Reading a nanobody interface on the MPN domain of HEAR2468

An arginine sits on one helix of the target, a positive charge beside a patch of valine, leucine and isoleucine. The target is the MPN domain of the UPF0758 protein HEAR2468 from Herminiimonas arsenicoxydans, and the binder is a nanobody. Every structure and outcome here is predicted by computer, and none is measured.

Target sequence: ALNSPQAVKQYLQLLLSGRAYESFVILFLDVKNRLIVCDEMFRGTLTHTSVYPREIVKAALGHNAASVILAHNHPSGTPEPSAADQTLTQALKQALMLIDVRVLDHFVVAGKQVYSFAEQGQL

Starting nanobody: QVQLQESGGGLVQAGGSLRLSCAASGTILSDNLNGWYRQAPGKERELVASILDEGNIKYADSVKGRFTISRDNAKNTVYLQMNSLKPEDTAVYYCAVYPFYPPPGSKRYLYWGQGTQVTVSS

The predicted pose of the binder on its target:
């Protein structure tokens, strides 16, 4: 069960920490914050052209999501988000706002480290 | 520059109907996410309806079955058909668009119209 930030971090560490390249995943949640599905939306280097807000909006509508948690990994082991990661997060927040879907956090997994945008005031 | 012009608001008796229009320039609505929000006095803006395409539409629970969002691509216009209006529907209605493909140097942000007043008398 993903009932706490620590449970989410542990789940994402198990899912992402061993991957050789960047993966971007979304946890789609219902109105009671229960996990509907975890979808891998993109695999490979994250850029503004590699993750498309339109596809994410379509997925959120298709799953009837109330909220989402965003996550990706840095195989380099550096947990801090890049400028591209920050720009993508804001773009997704704006798109999902128009369909009344809240972005609860964005996590970056780097080995044993997990960076939270929300905890760092960057969400 | 993205510009949104709402029209079609007004005063209507409860049970009546209105059709709001939002004509856009500087963006192609069919390529983007469009929506209608409303704000009643003393309340926060709330989503009324949004449309990505014909198969991907969302309505607020309070308007399901009464309101219909649609798009006329030839006129670059999004509509909100509001039927069975209630006094609780009284608000300023705002058109919004999220451009997936903004011009270079521009940020992906929601763009808002100036709003159109809808007043439903009892």
């Amino acid at each position: 069960a993903l009932n706490s930030p620590q449970a989410v971090k542990q789940y994402l560490q198990l899912l992402l920490s061993g991957r050789a390249y960047e993966s971007f995943v979304i946890l789609f949640l219902d109105v009671k914050n229960r996990l509907i599905v975890c979808d891998e939306m993109f695999r490979g280097t994250l850029t503004h052209t590699s993750v498309y807000p339109r596809e994410i909006v379509k997925a959120a509508l298709g799953h009837n999501a109330a909220s989402v948690i965003l996550a990706h990994n840095h195989p380099s082991g550096t947990p801090e988000p890049s400028a591209a990661d920050q720009t993508l997060t804001q773009a997704l927040k704006q798109a999902l706002m128009l369909i009344d879907v809240r972005v609860l956090d964005h996590f970056v997994v780097a080995g044993k480290q997990v960076y939270s945008f929300a905890e760092q005031g960057q969400l | 520059q993205v510009q949104l012009q709402e029209s079609g608001g007004g005063l209507v008796q409860a049970g009546g109907s209105l059709r709001l229009s939002c004509a856009a320039s500087g963006t192609i609505l069919s390529d983007n996410l469009n929506g209608w929000y409303r704000q009643a006095p003393g309340k926060e803006r709330e989503l009324v309806a949004s449309i990505l395409d014909e198969g991907n539409i969302k309505y607020a629970d309070s308007v399901k079955g009464r309101f219909t969002i649609s798009r006329d691509n030839a006129k670059n216009t999004v509509y909100l058909q509001m039927n069975s209006l209630k006094p609780e529907d009284t608000a300023v209605y705002y058109c919004a668009v999220y451009p997936f493909y903004p011009p270079p140097g521009s940020k992906r942000y929601l763009y808002w119209g100036q709003g159109t007043q809808v007043t439903v008398s009892s």

Residues are numbered sequentially along each chain, without antibody conventions. The arginine is target R54, on a helix with P53, V57, K58 and L61. A second helical stretch presents A91, Q94, A95, L98 and I99. Each trial mutates the incumbent, the best nanobody so far.

Problem: Binder Y98, in CDR3, lies against target A91, Q94 and A95 and hydrogen-bonds to the A91 backbone. What does Y98F do?

Solution: The modelled interaction gets stronger, and Y98F is carried forward. The ring keeps all three neighbors, although the hydrogen bond goes and binder Y109 eases away from target Q94. This alanine-rich surface probably suits a plain ring better than one with a hydroxyl that must shed water.

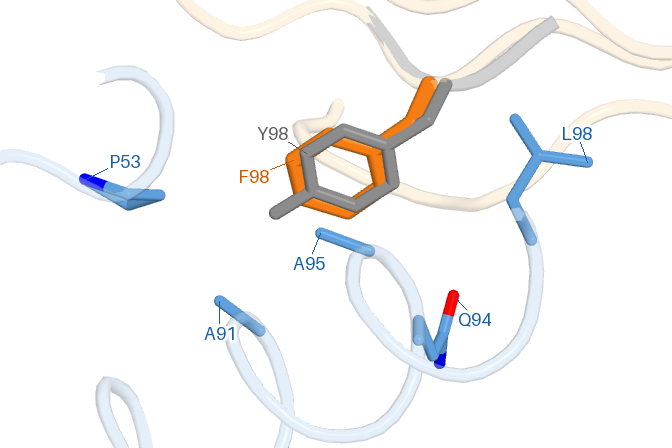
Y98F beside target A91, Q94 and A95, with the old side chain gray, the new one orange and target residues blue. Only one of the repeated predictions is pictured each time, with dashes for its possible hydrogen bonds; some don't hold up in repeat predictions, and the text doesn't count them.

Problem: Binder L33, in CDR1, nestles among target V57, A95, L98 and I99. Binder S50 grazes target L98 and I99, and binder Y101 grazes R54. What follows from L33S, S50N and Y101F together?

Solution: The variant is predicted to bind much more weakly, and no reliable pose emerges. Removing leucine from a hydrophobic cluster is a plausible cause, but this trial cannot separate the three mutations.

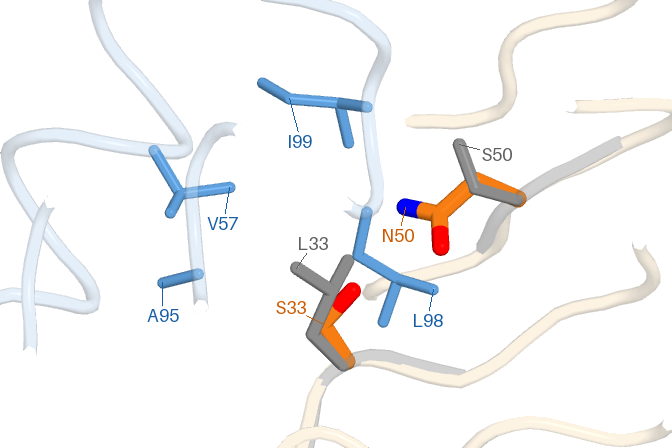
L33S and S50N, overlaid on the earlier pose, near target V57, A95, L98 and I99.

Problem: In CDR3, binder F100 covers target P53, R54 and V57. How does F100M fare?

Solution: The modelled interaction gets far weaker. Methionine reaches P53 and R54 but misses V57, and binder L52 loses target L61. New contacts from binder F98 to P53 and Y109 to A91 do not compensate. A flexible chain seems a poor substitute for a broad ring here.

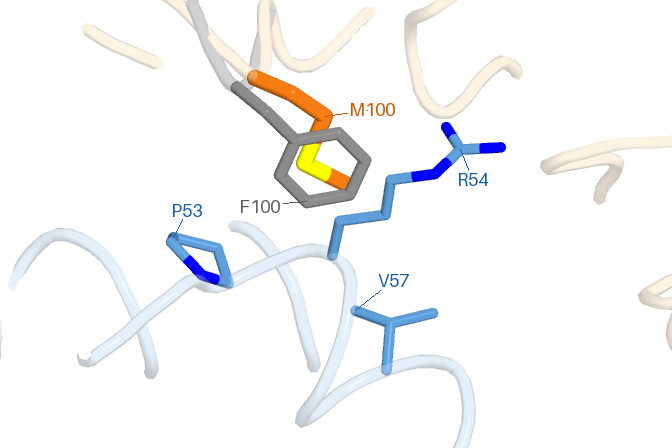
F100M with target P53, R54 and V57.

Problem: What happens with L33S alone, which replaces the binder leucine touching target V57, A95, L98 and I99?

Solution: Predicted binding is again much weaker, with no dependable placement. This mutation is therefore enough to produce a loss like that of the earlier triple. Serine is probably too short and polar to bridge the two helices.

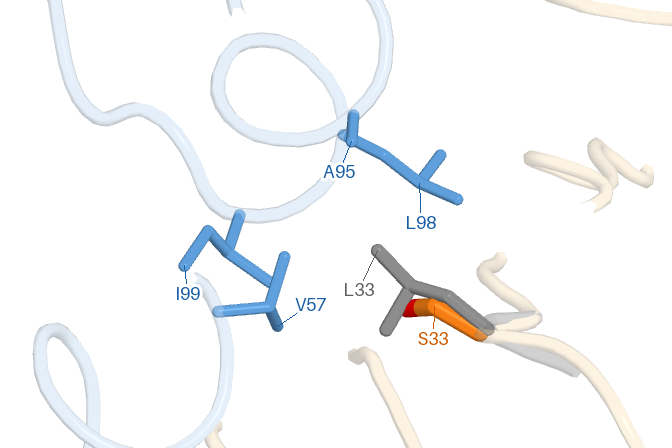
L33S, overlaid on the earlier pose, among target V57, A95, L98 and I99.

Problem: Binder L52, in CDR2, rests along target R54, K58 and L61. What is the effect of L52D?

Solution: The nanobody is predicted to bind far more weakly, and the complex becomes uncertain. An acid might seem a match for two basic residues, but leucine likely uses their hydrocarbon stems, together with L61, as a greasy surface.

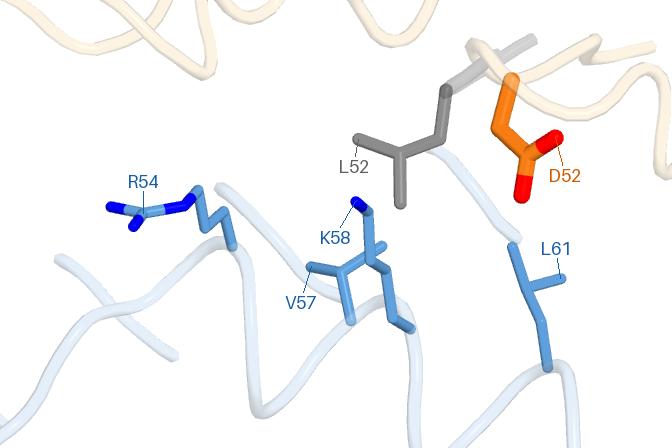
L52D beside target R54, V57, K58 and L61.

Problem: Binder S50, in CDR2, only brushes target L98 and I99. What does S50V change?

Solution: The modelled interaction stays about the same, so the incumbent remains. Valine makes fuller contact with both residues, while binder K58 loses its packing against target I99. The gain and loss may cancel.

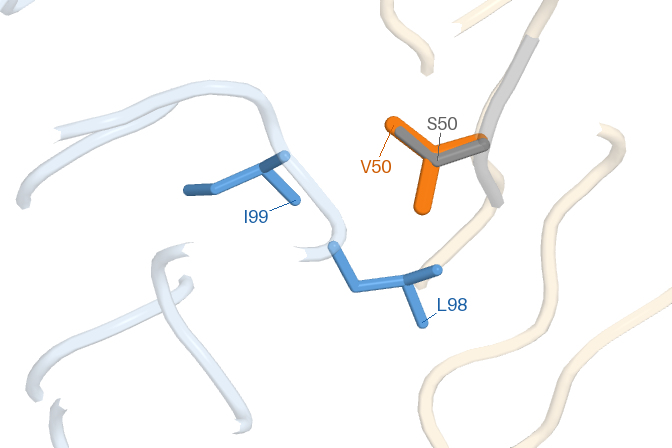
S50V next to target L98 and I99.

Problem: In CDR3, binder Y101 skims target R54, K107 has no steady partner, and R108 skims target P53 and A91. How do Y101N, K107P and R108Y perform together?

Solution: Predicted binding is essentially unchanged, and none is kept. Y108 settles against P53 and A91 and hydrogen-bonds to the target H48 backbone, while N101 and P107 make no lasting contact. The incumbent's salt bridge from binder D53 to target R54 disappears, perhaps offsetting the additions.

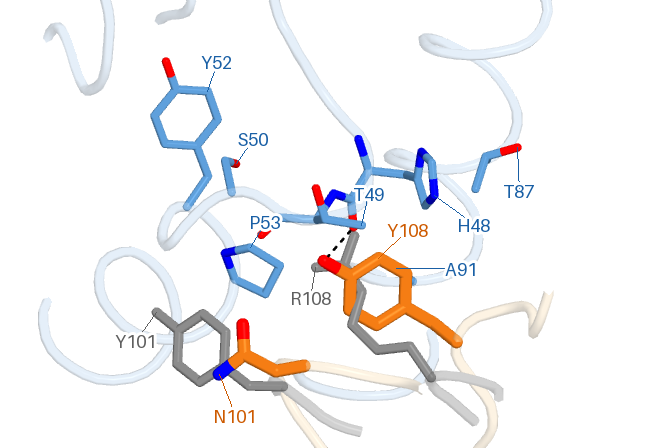
R108Y and Y101N near target H48, P53 and A91.

Problem: Binder L33 contacts target V57, A95, L98 and I99, F100 contacts P53, R54 and V57, and Y101 lightly touches R54. What comes of L33F, F100L and Y101I?

Solution: The modelled interaction gets much weaker, leaving no trustworthy pose. All three replacements are hydrophobic, so shape probably matters too. A ring may crowd position 33 and leucine may underfill position 100, though neither is tested alone.

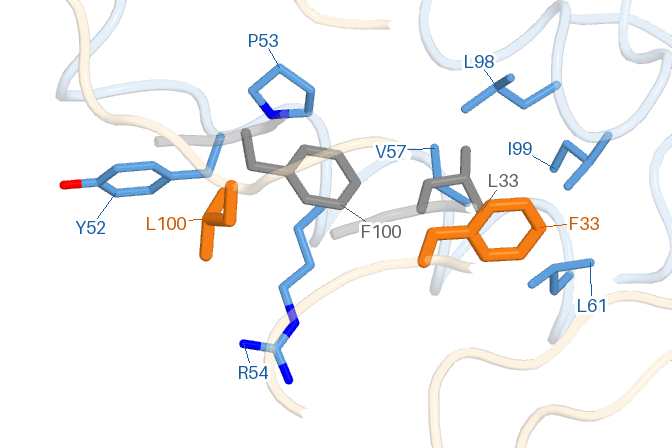
L33F and F100L with target P53, R54, V57, L98 and I99.

Problem: Binder K58, in CDR2, leans on target L61 and I99 and hydrogen-bonds to the I99 backbone. What does K58I bring?

Solution: This variant is predicted to bind more weakly. Isoleucine keeps both packing partners but loses the hydrogen bond. Binder L52 leaves target R54 and K58, and binder S50 replaces Y37 in bonding to the target L98 backbone. Lysine's amine may help hold the nanobody in register at the helix end.

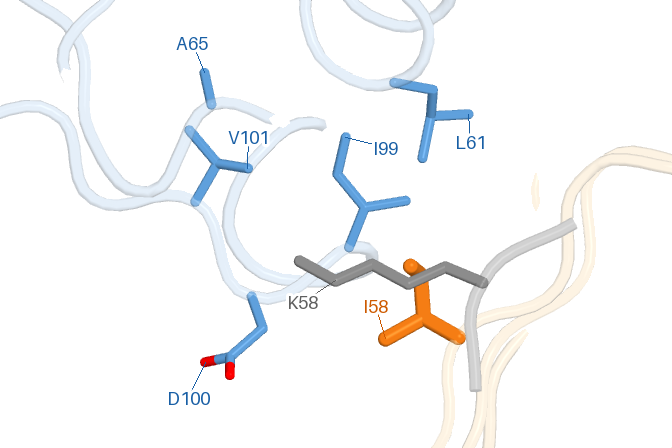
K58I near target L61, I99 and D100.

Problem: Binder L33 meets target V57, A95, L98 and I99, N34 has no steady contact, and Y101 just reaches R54. What about L33M, N34E and Y101F?

Solution: A much weaker interaction is predicted. M33 misses I99, E34 finds no partner, and F101 touches target S50. Among other shifts, binder L52 loses target L61 and the D53 salt bridge to R54 breaks. A poorer fit at position 33 or the added charge could be responsible.

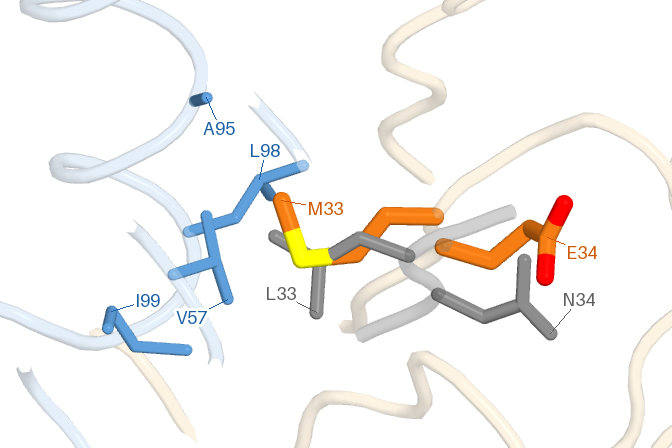
L33M and N34E near target V57, A95, L98 and I99.

Problem: Binder F100 spans target P53, R54 and V57. Where does F100K lead?

Solution: The design is predicted to bind much more weakly. Lysine retains only R54, and the surrounding contacts shift as they do with methionine. Both results suggest that the ring's coverage matters, and lysine also puts a positive charge beside arginine.

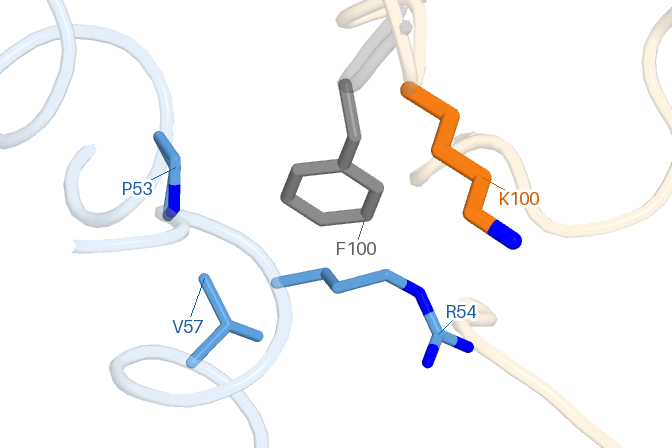
F100K beside target P53, R54 and V57.

Problem: Binder D53 forms a salt bridge with target R54, N56 brushes target K58 and L61, and F100 lies over P53, R54 and V57. What results from D53L, N56Y and F100S?

Solution: The modelled interaction gets far weaker, and no convincing pose is found. Losing the ring fits the other results at position 100, but removing the acid or enlarging position 56 may contribute.

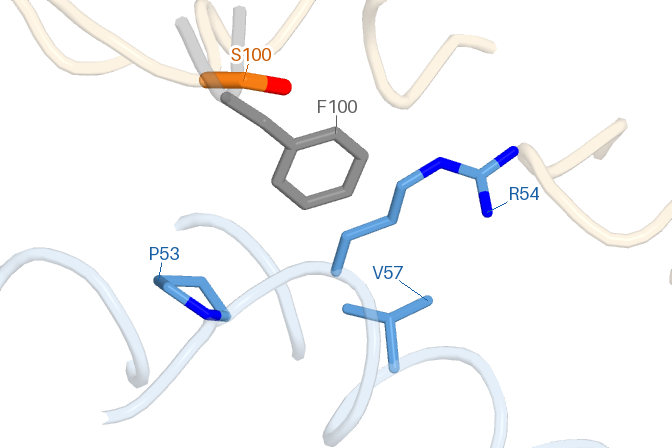
F100S, overlaid on the earlier pose, with target P53, R54 and V57.

Problem: Binder N34, in CDR1, makes no consistent contact with the target. What does N34M do?

Solution: Predicted binding holds roughly level, and the incumbent stays. Methionine only grazes target L98, probably too lightly to matter.

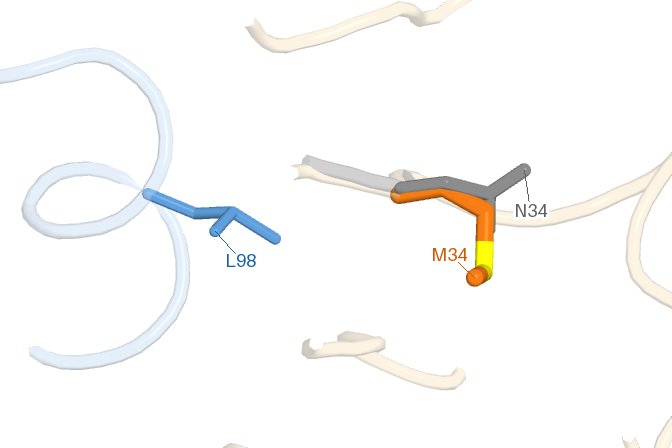
N34M near target L98.

Problem: Binder F98 sits on target A91, Q94 and A95, while R108 lightly touches P53 and A91, and Y109 brushes Q94. How do F98D, R108K and Y109I fare?

Solution: Much weaker binding is predicted, with no reliable arrangement of the two proteins. A charge in place of the ring facing two alanines is the likeliest cause, although the trial does not isolate it.

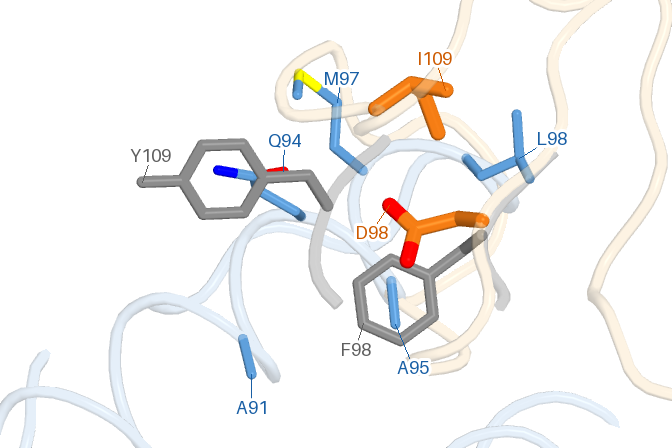
F98D and Y109I, overlaid on the earlier pose, near target A91, Q94 and A95.

Problem: Binder D31 grazes target R54, and V97 grazes L98. Binder L110 lies against target Q94, M97 and L98, and its backbone hydrogen-bonds to Q94. What follows from D31E, V97S and L110T?

Solution: The nanobody is predicted to bind more tightly, and all three mutations join the incumbent. E31 has no steady contact, and S97 still grazes L98. T110 keeps the backbone bond and L98 but gives up packing on Q94 and M97. These contacts do not explain the gain, and no single mutation can be credited.

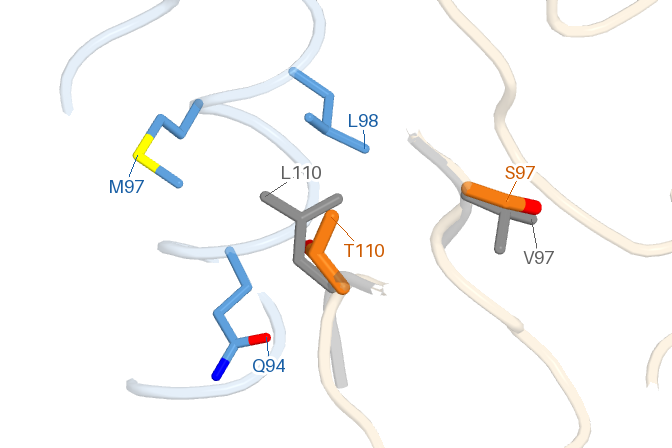
L110T and V97S beside target Q94, M97 and L98.

Problem: In the new incumbent, binder L33 still sits among target V57, A95, L98 and I99. What is the effect of L33K?

Solution: The modelled interaction gets much weaker, and the pose can no longer be trusted. Lysine would probably bury a charge among nonpolar side chains with nothing to balance it.

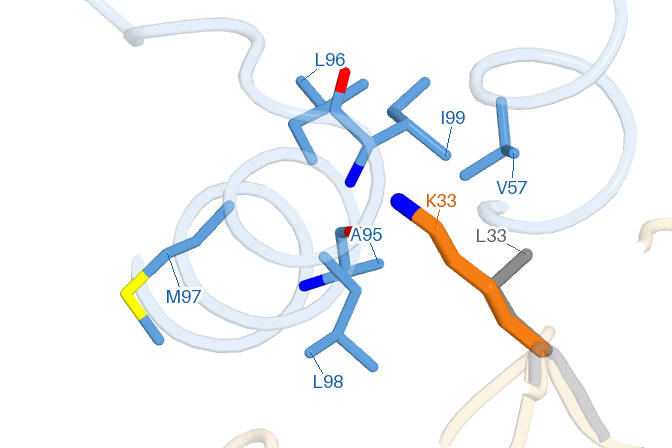
L33K, overlaid on the earlier pose, among target V57, A95, L98 and I99.

The best design overall carries D31E, V97S, Y98F and L110T. It is predicted to bind more tightly than the starting nanobody, with a confidently modelled interface.

Final nanobody: QVQLQESGGGLVQAGGSLRLSCAASGTILSENLNGWYRQAPGKERELVASILDEGNIKYADSVKGRFTISRDNAKNTVYLQMNSLKPEDTAVYYCASFPFYPPPGSKRYTYWGQGTQVTVSS

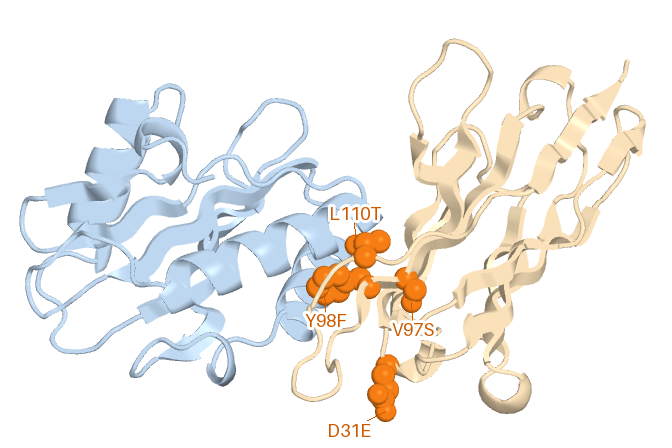
The final complex, with the target pale blue, the binder pale orange and the side chains that differ from the start as orange spheres.

For this target, the predictions favor well-fitted hydrophobic side chains across both helices. On the binder, that means leucine at 33 among target V57, A95, L98 and I99, and leucine at 52 along target R54, K58 and L61. It also means phenylalanine at 98 against target A91, Q94 and A95, and at 100 over target P53, R54 and V57.

Around this core, the predictions favor lysine at binder position 58 for its hydrogen bond to the target I99 backbone. The final model also has binder D53 paired with target R54, Y37 bonded to the target L98 backbone, and the T110 backbone bonded to target Q94, though none of these is tested alone. The predictions argue against charged or small polar residues in the core, and against trading the ring at 100 for a flexible chain. Added contacts from binder positions 34, 50 and 108 bring no clear predicted gain.